Mutations in a minibinder against purine nucleoside phosphorylase

The surface of purine nucleoside phosphorylase that this binder covers is a patchwork of loops, helical turns and short pieces of strand. Much of it is nonpolar, built from proline, alanine, valine and leucine, with polar and charged side chains among them. The binder is a 68-residue minibinder with an N-terminal loop followed by two helices. All structures and binding effects described here are inferred by computation, not measured.

Target sequence: MRRLSTELASGQVPAVLQLPPLAAIAGLKHGFSTLTLGSMARIVGGADSRTPARRALAEELTLPPENVVTAGAVHGSRVARVDEPQDLVPQTDGLVTDRVGLGLLVTAADCYPVLLFDPVRRAVGLAHAGWRGTAAGIAAKVVGTLALHFGSRPADLLAGLGPGICGRCYQVPPEVAAHFERRFVRPAATPSRFQLDLRAANRRHLERAGVLPNQVFEHPACTYESSFLASHRRRPDGSRCACLVALA

Starting binder sequence: MRSPRINASADYSREELLLSKKQVFEVLEKVFLRKSEGKSEEEKKKLYEEYLKDLEYLAEAFKEQLSR

Here is the predicted structure of the unmutated complex.
């Protein structure tokens, strides 16, 4: 079996990455853009958050670009329900819907996309989880919002995490590390710094919210270590990748 | 179904892909059972047919993933 890194050495970077278990689910569309599609950053002064790159991602997943709703993430923990196409939901880091064909989009460069799918109630959720949102429990809030609006039972949910920055690459100062349980931090080689495992923290929050451990799936790619993914820590040039999810 | 522009295998090992296959098959069965709770026999038959289509899709998706 060829690995993603081996495919890249042969000269082709895929436009979209998927989690293998979720890619096998017929009623779910999902994907994480690579830099092959260009940066997913918003265009300053643009009238429409659906930039050409974001539209290309929707097209790769066979989803009409006009049906994509973007979370206007501010590193908070607000999660909103959306029922119809709109450009952007301001000051919102997570979105949920039960509408077939309505795409939910978050952008990230190191922060974790957190995807939830309810195959019983037919609903999806998507969140942007940086360290602030993770510490504020945004992953658990998406679970709670699905339960509130659609009757989702956490034990029925499938969850996906990442790509995002791995704990080996994510050094933070003590005041950031202090927001997390000791199991998610370890001393870094750099004095007075800690390695923070956002993926593990978000997994734990999903499990505490009732998502079964064997129903949480992780993409193994690290944004810092993957030159085909945007990473603010590696290169703070404003580039972004995006995660897009929809019911099919 | 899968274009070369989409990578759906990630860097999962063969063992990880086989474990994922088992997990997703278990989820599909659970979904069928949960949707079937309290339904008529006619409704259950329809749900079972949908479940079989999901199994066929899953089998084909994992066949492709494991062949890489």
């Amino acid at each position: 079996m060829r690995r993603l890194s081996t495919e890249l050495a042969s000269g082709q970077v895929p436009a979209v990455l998927q989690l293998p278990p979720l890619a096998a689910i017929a009623g779910l569309k999902h994907g994480f853009s690579t830099l092959t599609l260009g940066s997913m950053a918003r265009i300053v002064g643009g009238a429409d958050s659906r930039t050409p790159a974001r539209r290309a991602l929707a097209e790769e997943l066979t989803l009409p670009p006009e049906n994509v709703v973007t979370a206007g993430a501010v590193h908070g923990s607000r999660v909103a329900r959306v029922d119809e196409p709109q450009d952007l939901v301001p000051q919102t880091d997570g979105l949920v819907t039960d509408r077939v064909g309505l795409g939910l989009l978050v952008t990230a460069a190191d922060c974790y996309p957190v995807l939830l799918f309810d195959p019983v109630r037919r609903a999806v959720g998507l969140a942007h989880a940086g360290w602030r949102g993770t510490a504020a429990g945004i992953a658990a809030k998406v679970v709670g919002t699905l339960a509130l609006h659609f009757g989702s039972r956490p034990a029925d949910l499938l969850a996906g995490l990442g790509p995002g920055i791995c704990g080996r690459c994510y050094q933070v100062p003590p005041e950031v590390a202090a927001h997390f349980e000791r199991r998610f931090v370890r001393p870094a080689a750099t004095p007075s710094r800690f390695q923070l495992d956002l993926r593990a923290a978000n997994r734990r929050h999903l499990e505490r919210a009732g998502v079964l451990p064997n129903q949480v799936f992780e993409h193994p790619a690290c944004t810092y270590e993957s030159s085909f993914l945007a990473s603010h820590r590696r290169r703070p040039d404003g580039s972004r990748c995006a995660c897009l999810v929809a019911l099919a | 179904m899968r274009s070369p522009r989409i990578n759906a295998s990630a860097d999962y090992s063969r063992e990880e892909l086989l474990l994922s296959k088992k997990q997703v098959f278990e989820v599909l069965e659970k979904v069928f059972l949960r949707k079937s709770e309290g339904k008529s026999e006619e409704e259950k038959k329809k749900l079972y047919e949908e479940y079989l289509k999901d199994l066929e899709y899953l089998a084909e998706a994992f066949k492709e993933q494991l062949s890489r």

In the starting model, the binder's loop forms backbone hydrogen bonds with target A15, V16 and Q18. Its first helix runs from target P20 and P21 toward target V120, R153 and D156, and its second helix lies over target A24. Each mutant is made from, and compared with, the baseline, meaning the best design so far. Mutated positions always belong to the binder.

1. The mutation is Y to F at position 12, in the N-terminal loop, and predicted affinity rises sharply. The tyrosine lies against target P20, P21 and P220 and forms a hydrogen bond to the backbone of target E218. Phenylalanine, lacking the hydroxyl, gives up that bond and settles against target P20, H219 and P220. Elsewhere, binder I6 gains contact with target V16 and binder F62 with target P20, while binder R2 and A10 lose some packing. A likely explanation is that a purely nonpolar ring seats better among the prolines when there is no hydroxyl to accommodate. This mutant becomes the baseline.

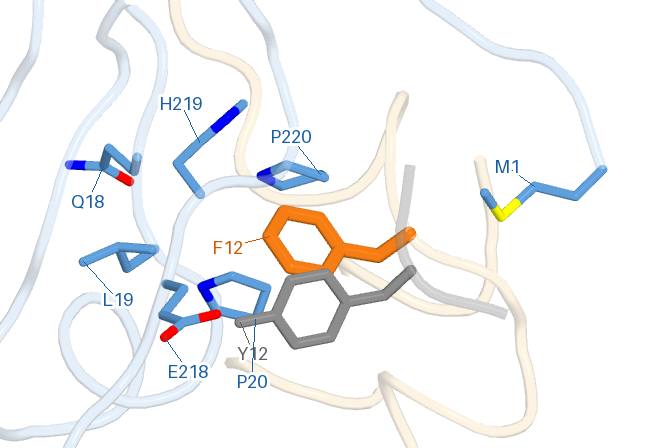
Y to F at position 12, with the old side chain in gray, the new one in orange and target residues, including P20, E218, H219 and P220, in blue. The close-ups each come from a single predicted structure, whose polar contacts are dashed; the description keeps to bonds found in a majority of the models.

2. With D to G at position 11, the neighboring loop residue, predicted affinity is higher. The aspartate touches target L4 and H219 and hydrogen-bonds to the L4 backbone, whereas glycine only grazes target P220. Binder A8 picks up a contact with target Q18, and binder N7 loses its backbone hydrogen bond to that residue. Since hydrogen bonds are lost, the benefit may be conformational: glycine allows backbone angles that other residues disfavor, which could ease the loop beside binder F12. The mutation is carried forward.

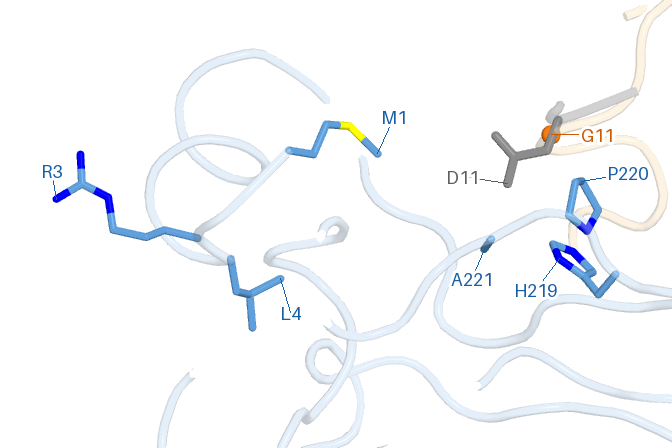
D to G at position 11, shown with target R3, L4, H219 and P220.

3. Changing G to A at position 11 lowers predicted affinity. Glycine's faint contact with target P220 gives way to a methyl group resting on target L4. Both alanine and aspartate touch that leucine and both rank below glycine, which suggests that backbone freedom is worth more here than contact with it. The baseline keeps glycine.

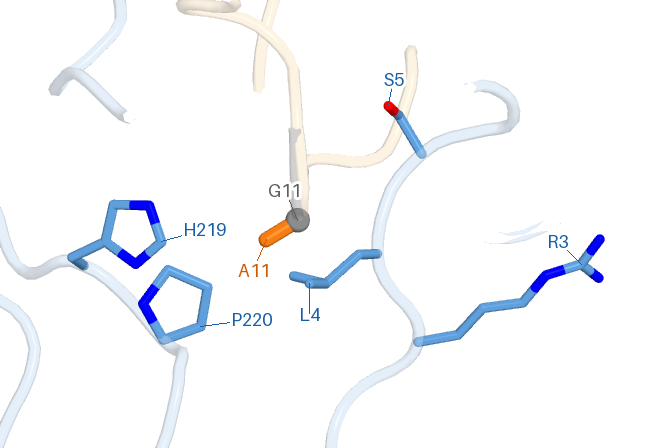
G to A at position 11, shown with target L4, H219 and P220.

4. The next mutant carries L to F at position 17, in the first helix, and its predicted affinity is much lower. Leucine and phenylalanine both lie against target P20, so the contacts alone do not account for the loss. The rigid ring finds no additional partner and may fit the space less well than a branched aliphatic chain. Leucine stays.

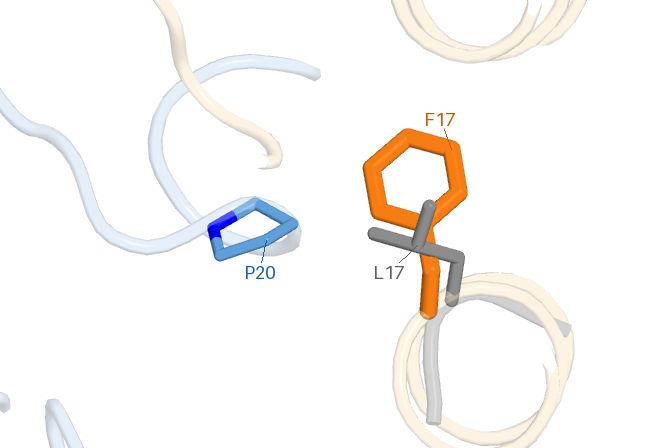
L to F at position 17, beside target P20.

5. On mutating F to I at position 12, predicted affinity falls steeply. The baseline ring fits against target P20, H219 and P220, but the isoleucine mutant cannot be placed reliably, so its contacts are unknown. Isoleucine is shorter and branches next to the backbone, and it probably cannot replace the flat aromatic face that proline rings tend to favor. The baseline is unchanged.

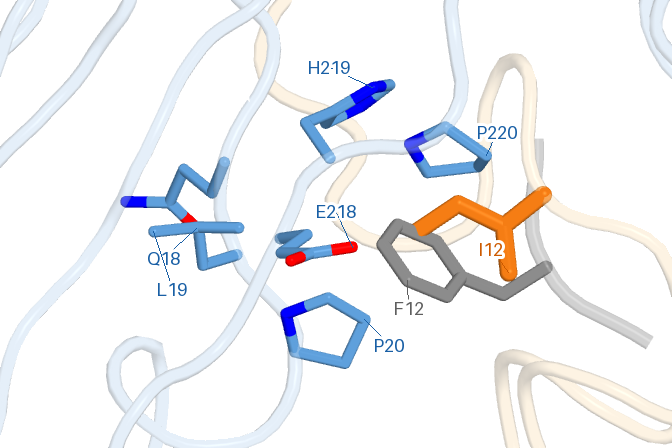
F to I at position 12, shown with target P20, H219 and P220.

6. In the second helix, F to V at position 62 leaves predicted affinity about the same. Phenylalanine reaches target P20 and A24, while the smaller valine makes no lasting contact with the target. Binder V24 gains a contact with target A24, which may compensate, or the ring may simply contribute little. With no clear gain, the baseline retains phenylalanine.

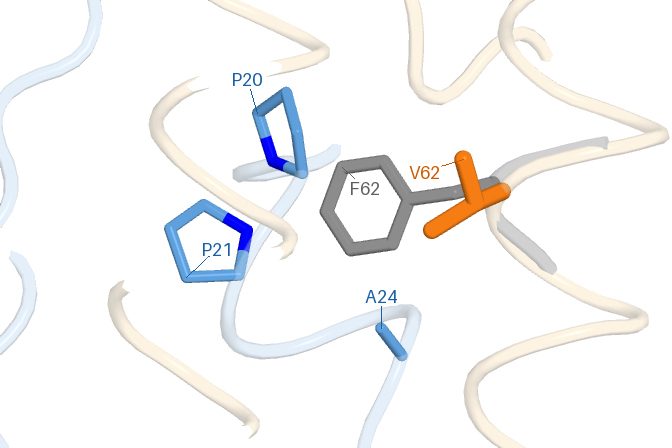
F to V at position 62, shown with target P20, P21 and A24.

7. For F to M at position 12, predicted affinity is far lower. The ring's contacts with target P20, H219 and P220 give way to a model too uncertain to interpret. Methionine is nonpolar and close to phenylalanine in reach, but it is flexible and has no flat face. Taken with the tyrosine and isoleucine results, this suggests that the site prefers an aromatic ring, ideally without a hydroxyl. Phenylalanine remains.

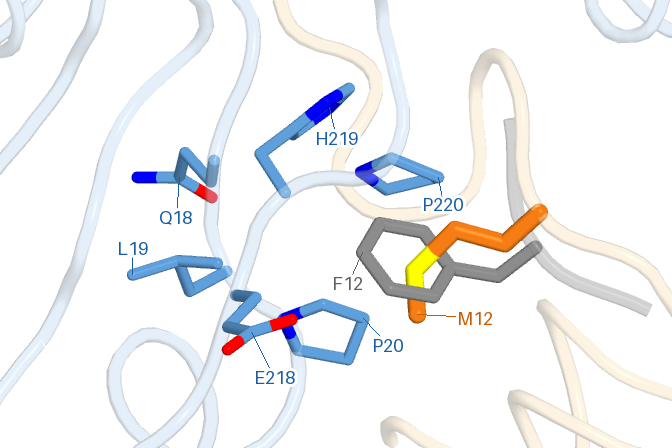
F to M at position 12, shown with target P20, H219 and P220.

8. The loop mutation A to E at position 8 gives a lower predicted affinity. Both side chains rest against target Q18, so no lost contact explains the result. Glutamate gains no salt bridge or hydrogen bond with the target, and one possibility is that its charge is partly shielded from water with nothing in return. Alanine is kept.

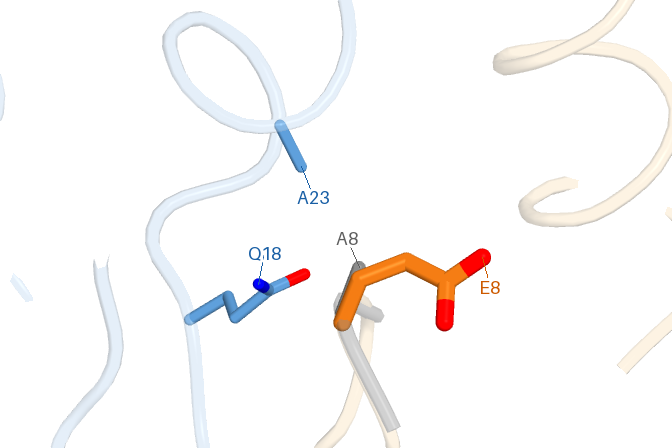
A to E at position 8, shown with target Q18 and A23.

9. With K to F at position 35, late in the first helix, predicted affinity falls by a wide margin. Lysine contacts target V120, and so does phenylalanine, leaving the cause unclear. Lysine can lay its methylene groups on a valine while keeping its charged tip in water, an arrangement that a bulky ring may be unable to match. The mutation is not retained.

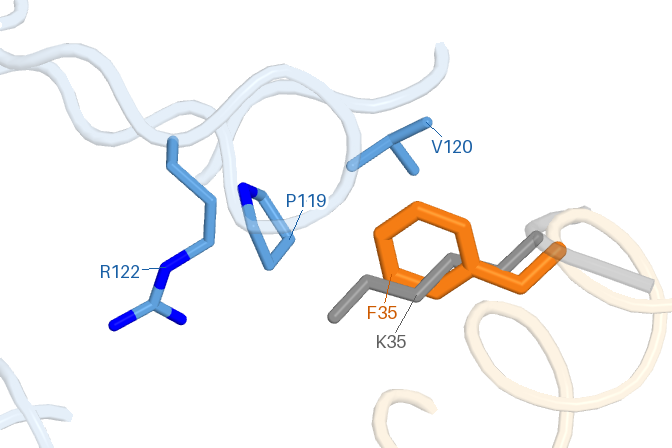
K to F at position 35, shown with target P119, V120 and R122.

10. One residue earlier, R to K at position 34 makes no appreciable difference to predicted affinity. Arginine touches target V120 and R153 and forms a salt bridge with target D156. Lysine packs against target V120 and D156, keeps the salt bridge, and likewise sits near the positive charge of target R153. The balance of attraction and repulsion appears to be preserved, and arginine stays in the baseline.

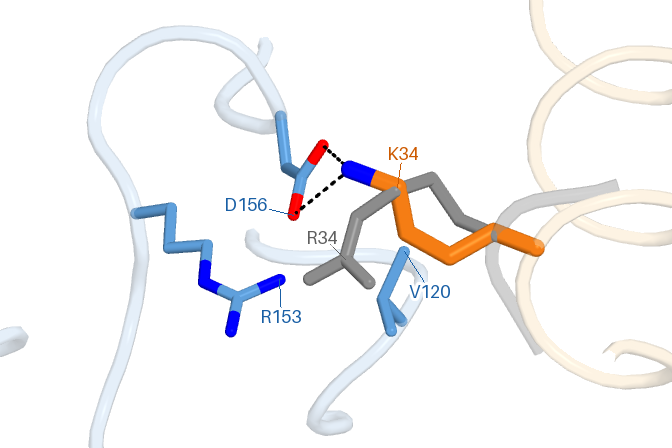
R to K at position 34, shown with target V120, R153 and D156.

11. The mutant with L to Y at position 17 has a much lower predicted affinity. Tyrosine meets target P20 as leucine does, but binder F62 and Q65 both lose their packing on that proline, and Q65 also loses its hydrogen bond to the proline's backbone. Both aromatic replacements fare badly, which points to ring size or shape as the shared problem, although only tyrosine shows this disturbance of the second helix's contacts. Leucine is again retained.

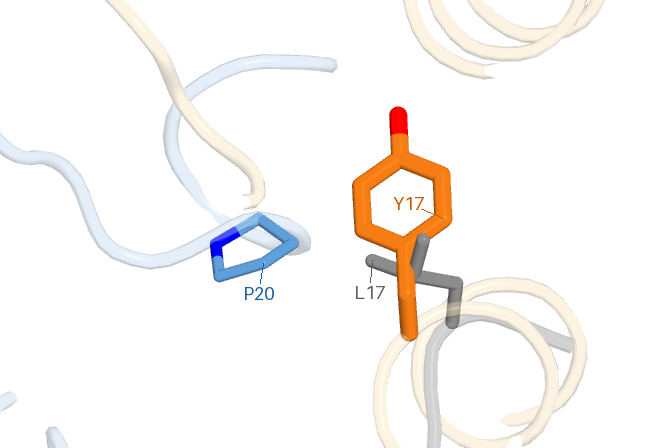
L to Y at position 17, beside target P20.

12. After L to A at position 58, in the second helix, predicted affinity rises. Either side chain only brushes target A24, so direct contact explains little. The visible change is elsewhere, as binder V24 now packs against target A24. Removing bulk may let the helices settle more closely around that alanine, but the same contact appears in mutant 6 without a gain, so it is at most a partial explanation. Alanine 58 joins phenylalanine 12 and glycine 11 in the baseline.

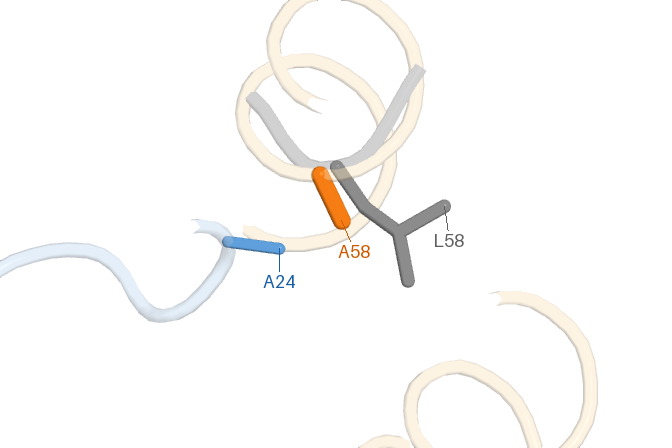
L to A at position 58, beside target A24.

13. The charge reversal R to E at position 34 leaves predicted affinity essentially level. Arginine pairs with target D156 while lying near the like charge of target R153. Glutamate does the opposite, pairing with target R153 while lying near target D156, and both side chains touch target V120. Binder K30 also gains a hydrogen bond to the backbone of target A155, and binder A58 closes on target A24. Arginine, lysine and glutamate probably behave alike because this patch offers either charge both a partner and a repulsion. The baseline stands.

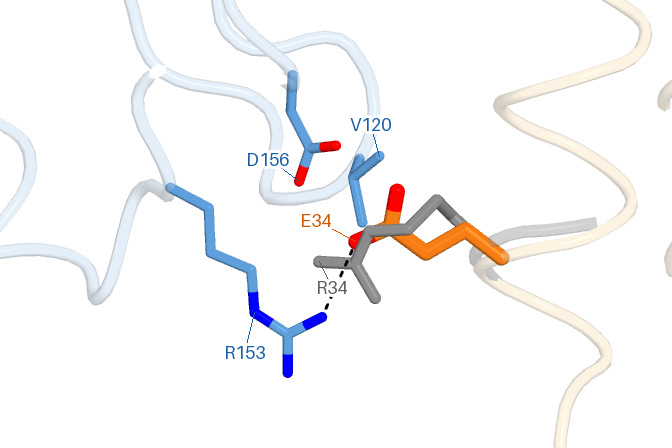
R to E at position 34, shown with target V120, R153 and D156.

14. For E to S at position 37, in the loop between the helices, predicted affinity holds roughly steady. The glutamate is only just within reach of target R153, and serine has no persistent target contact. Binder Q23 loses its hydrogen bond to the backbone of target N214 at no evident net cost. Position 37 seems peripheral, and the mutation is not carried forward.

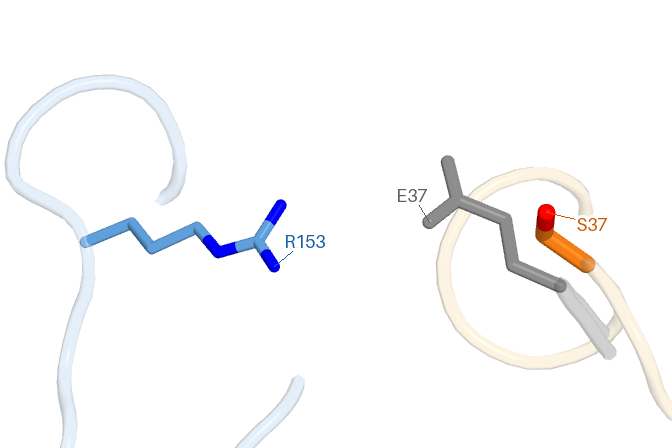
E to S at position 37, shown with target R153.

15. In the first helix, L to V at position 28 yields much the same predicted affinity as the baseline. Both residues make only glancing contact with target I25, so the shorter side chain presumably sacrifices little. Binder K30 gains a hydrogen bond to the backbone of target A155, as in mutant 13, again without a clear benefit. Leucine stays.

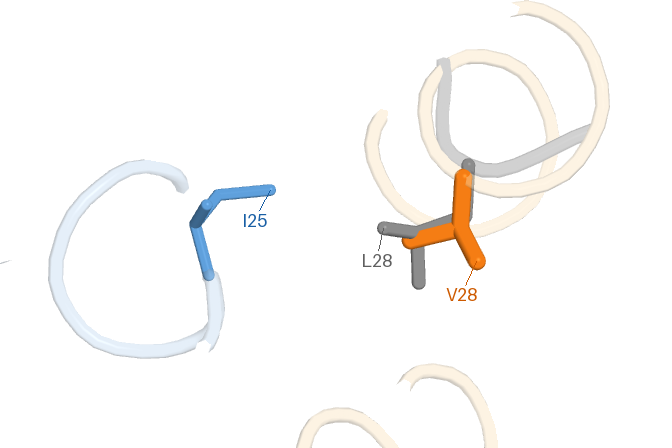
L to V at position 28, beside target I25.

The best design in the series is mutant 12, which combines Y to F at position 12, D to G at position 11 and L to A at position 58. Its predicted affinity is far higher than that of the starting design, and its interface is modelled with confidence.

Final binder sequence: MRSPRINASAGFSREELLLSKKQVFEVLEKVFLRKSEGKSEEEKKKLYEEYLKDLEYAAEAFKEQLSR

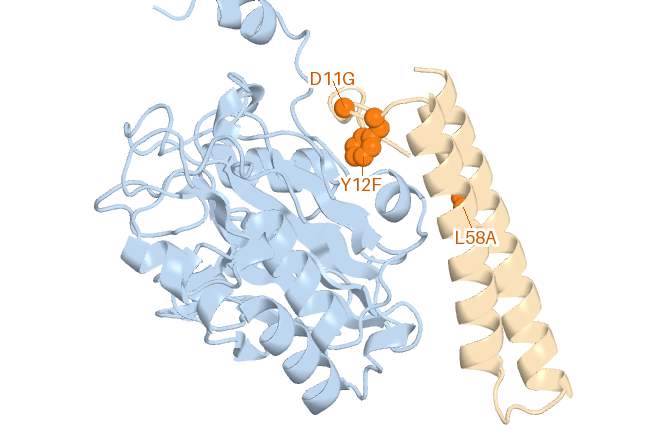
The whole final complex, with the target in pale blue, the binder in pale orange and the side chains that differ from the start as orange spheres.

The predictions favor a binder that fits closely around target P20. Binder position 12 does best with phenylalanine, lying against target P20, H219 and P220, and position 17 does best with leucine against target P20. Small residues are preferred at binder positions 11 (glycine), 8 and 58 (alanine), and lysine is preferred at position 35, beside target V120. The final model also uses backbone hydrogen bonds from binder R5 and N7, a salt bridge from binder R5 to target E60, and packing of binder Y57 on target A24, I25 and A26, although no mutant tests these.

The choices that lower predicted affinity are tyrosine, isoleucine or methionine at position 12, aromatic rings at 17, phenylalanine at 35, glutamate at 8, aspartate or alanine at 11, and leucine at 58. Positions 28, 37 and 62 tolerate the smaller residues tried, and position 34 accepts a long side chain of either charge. On this largely nonpolar surface, the predictions reward a side chain of suitable shape more than added hydrophobic bulk.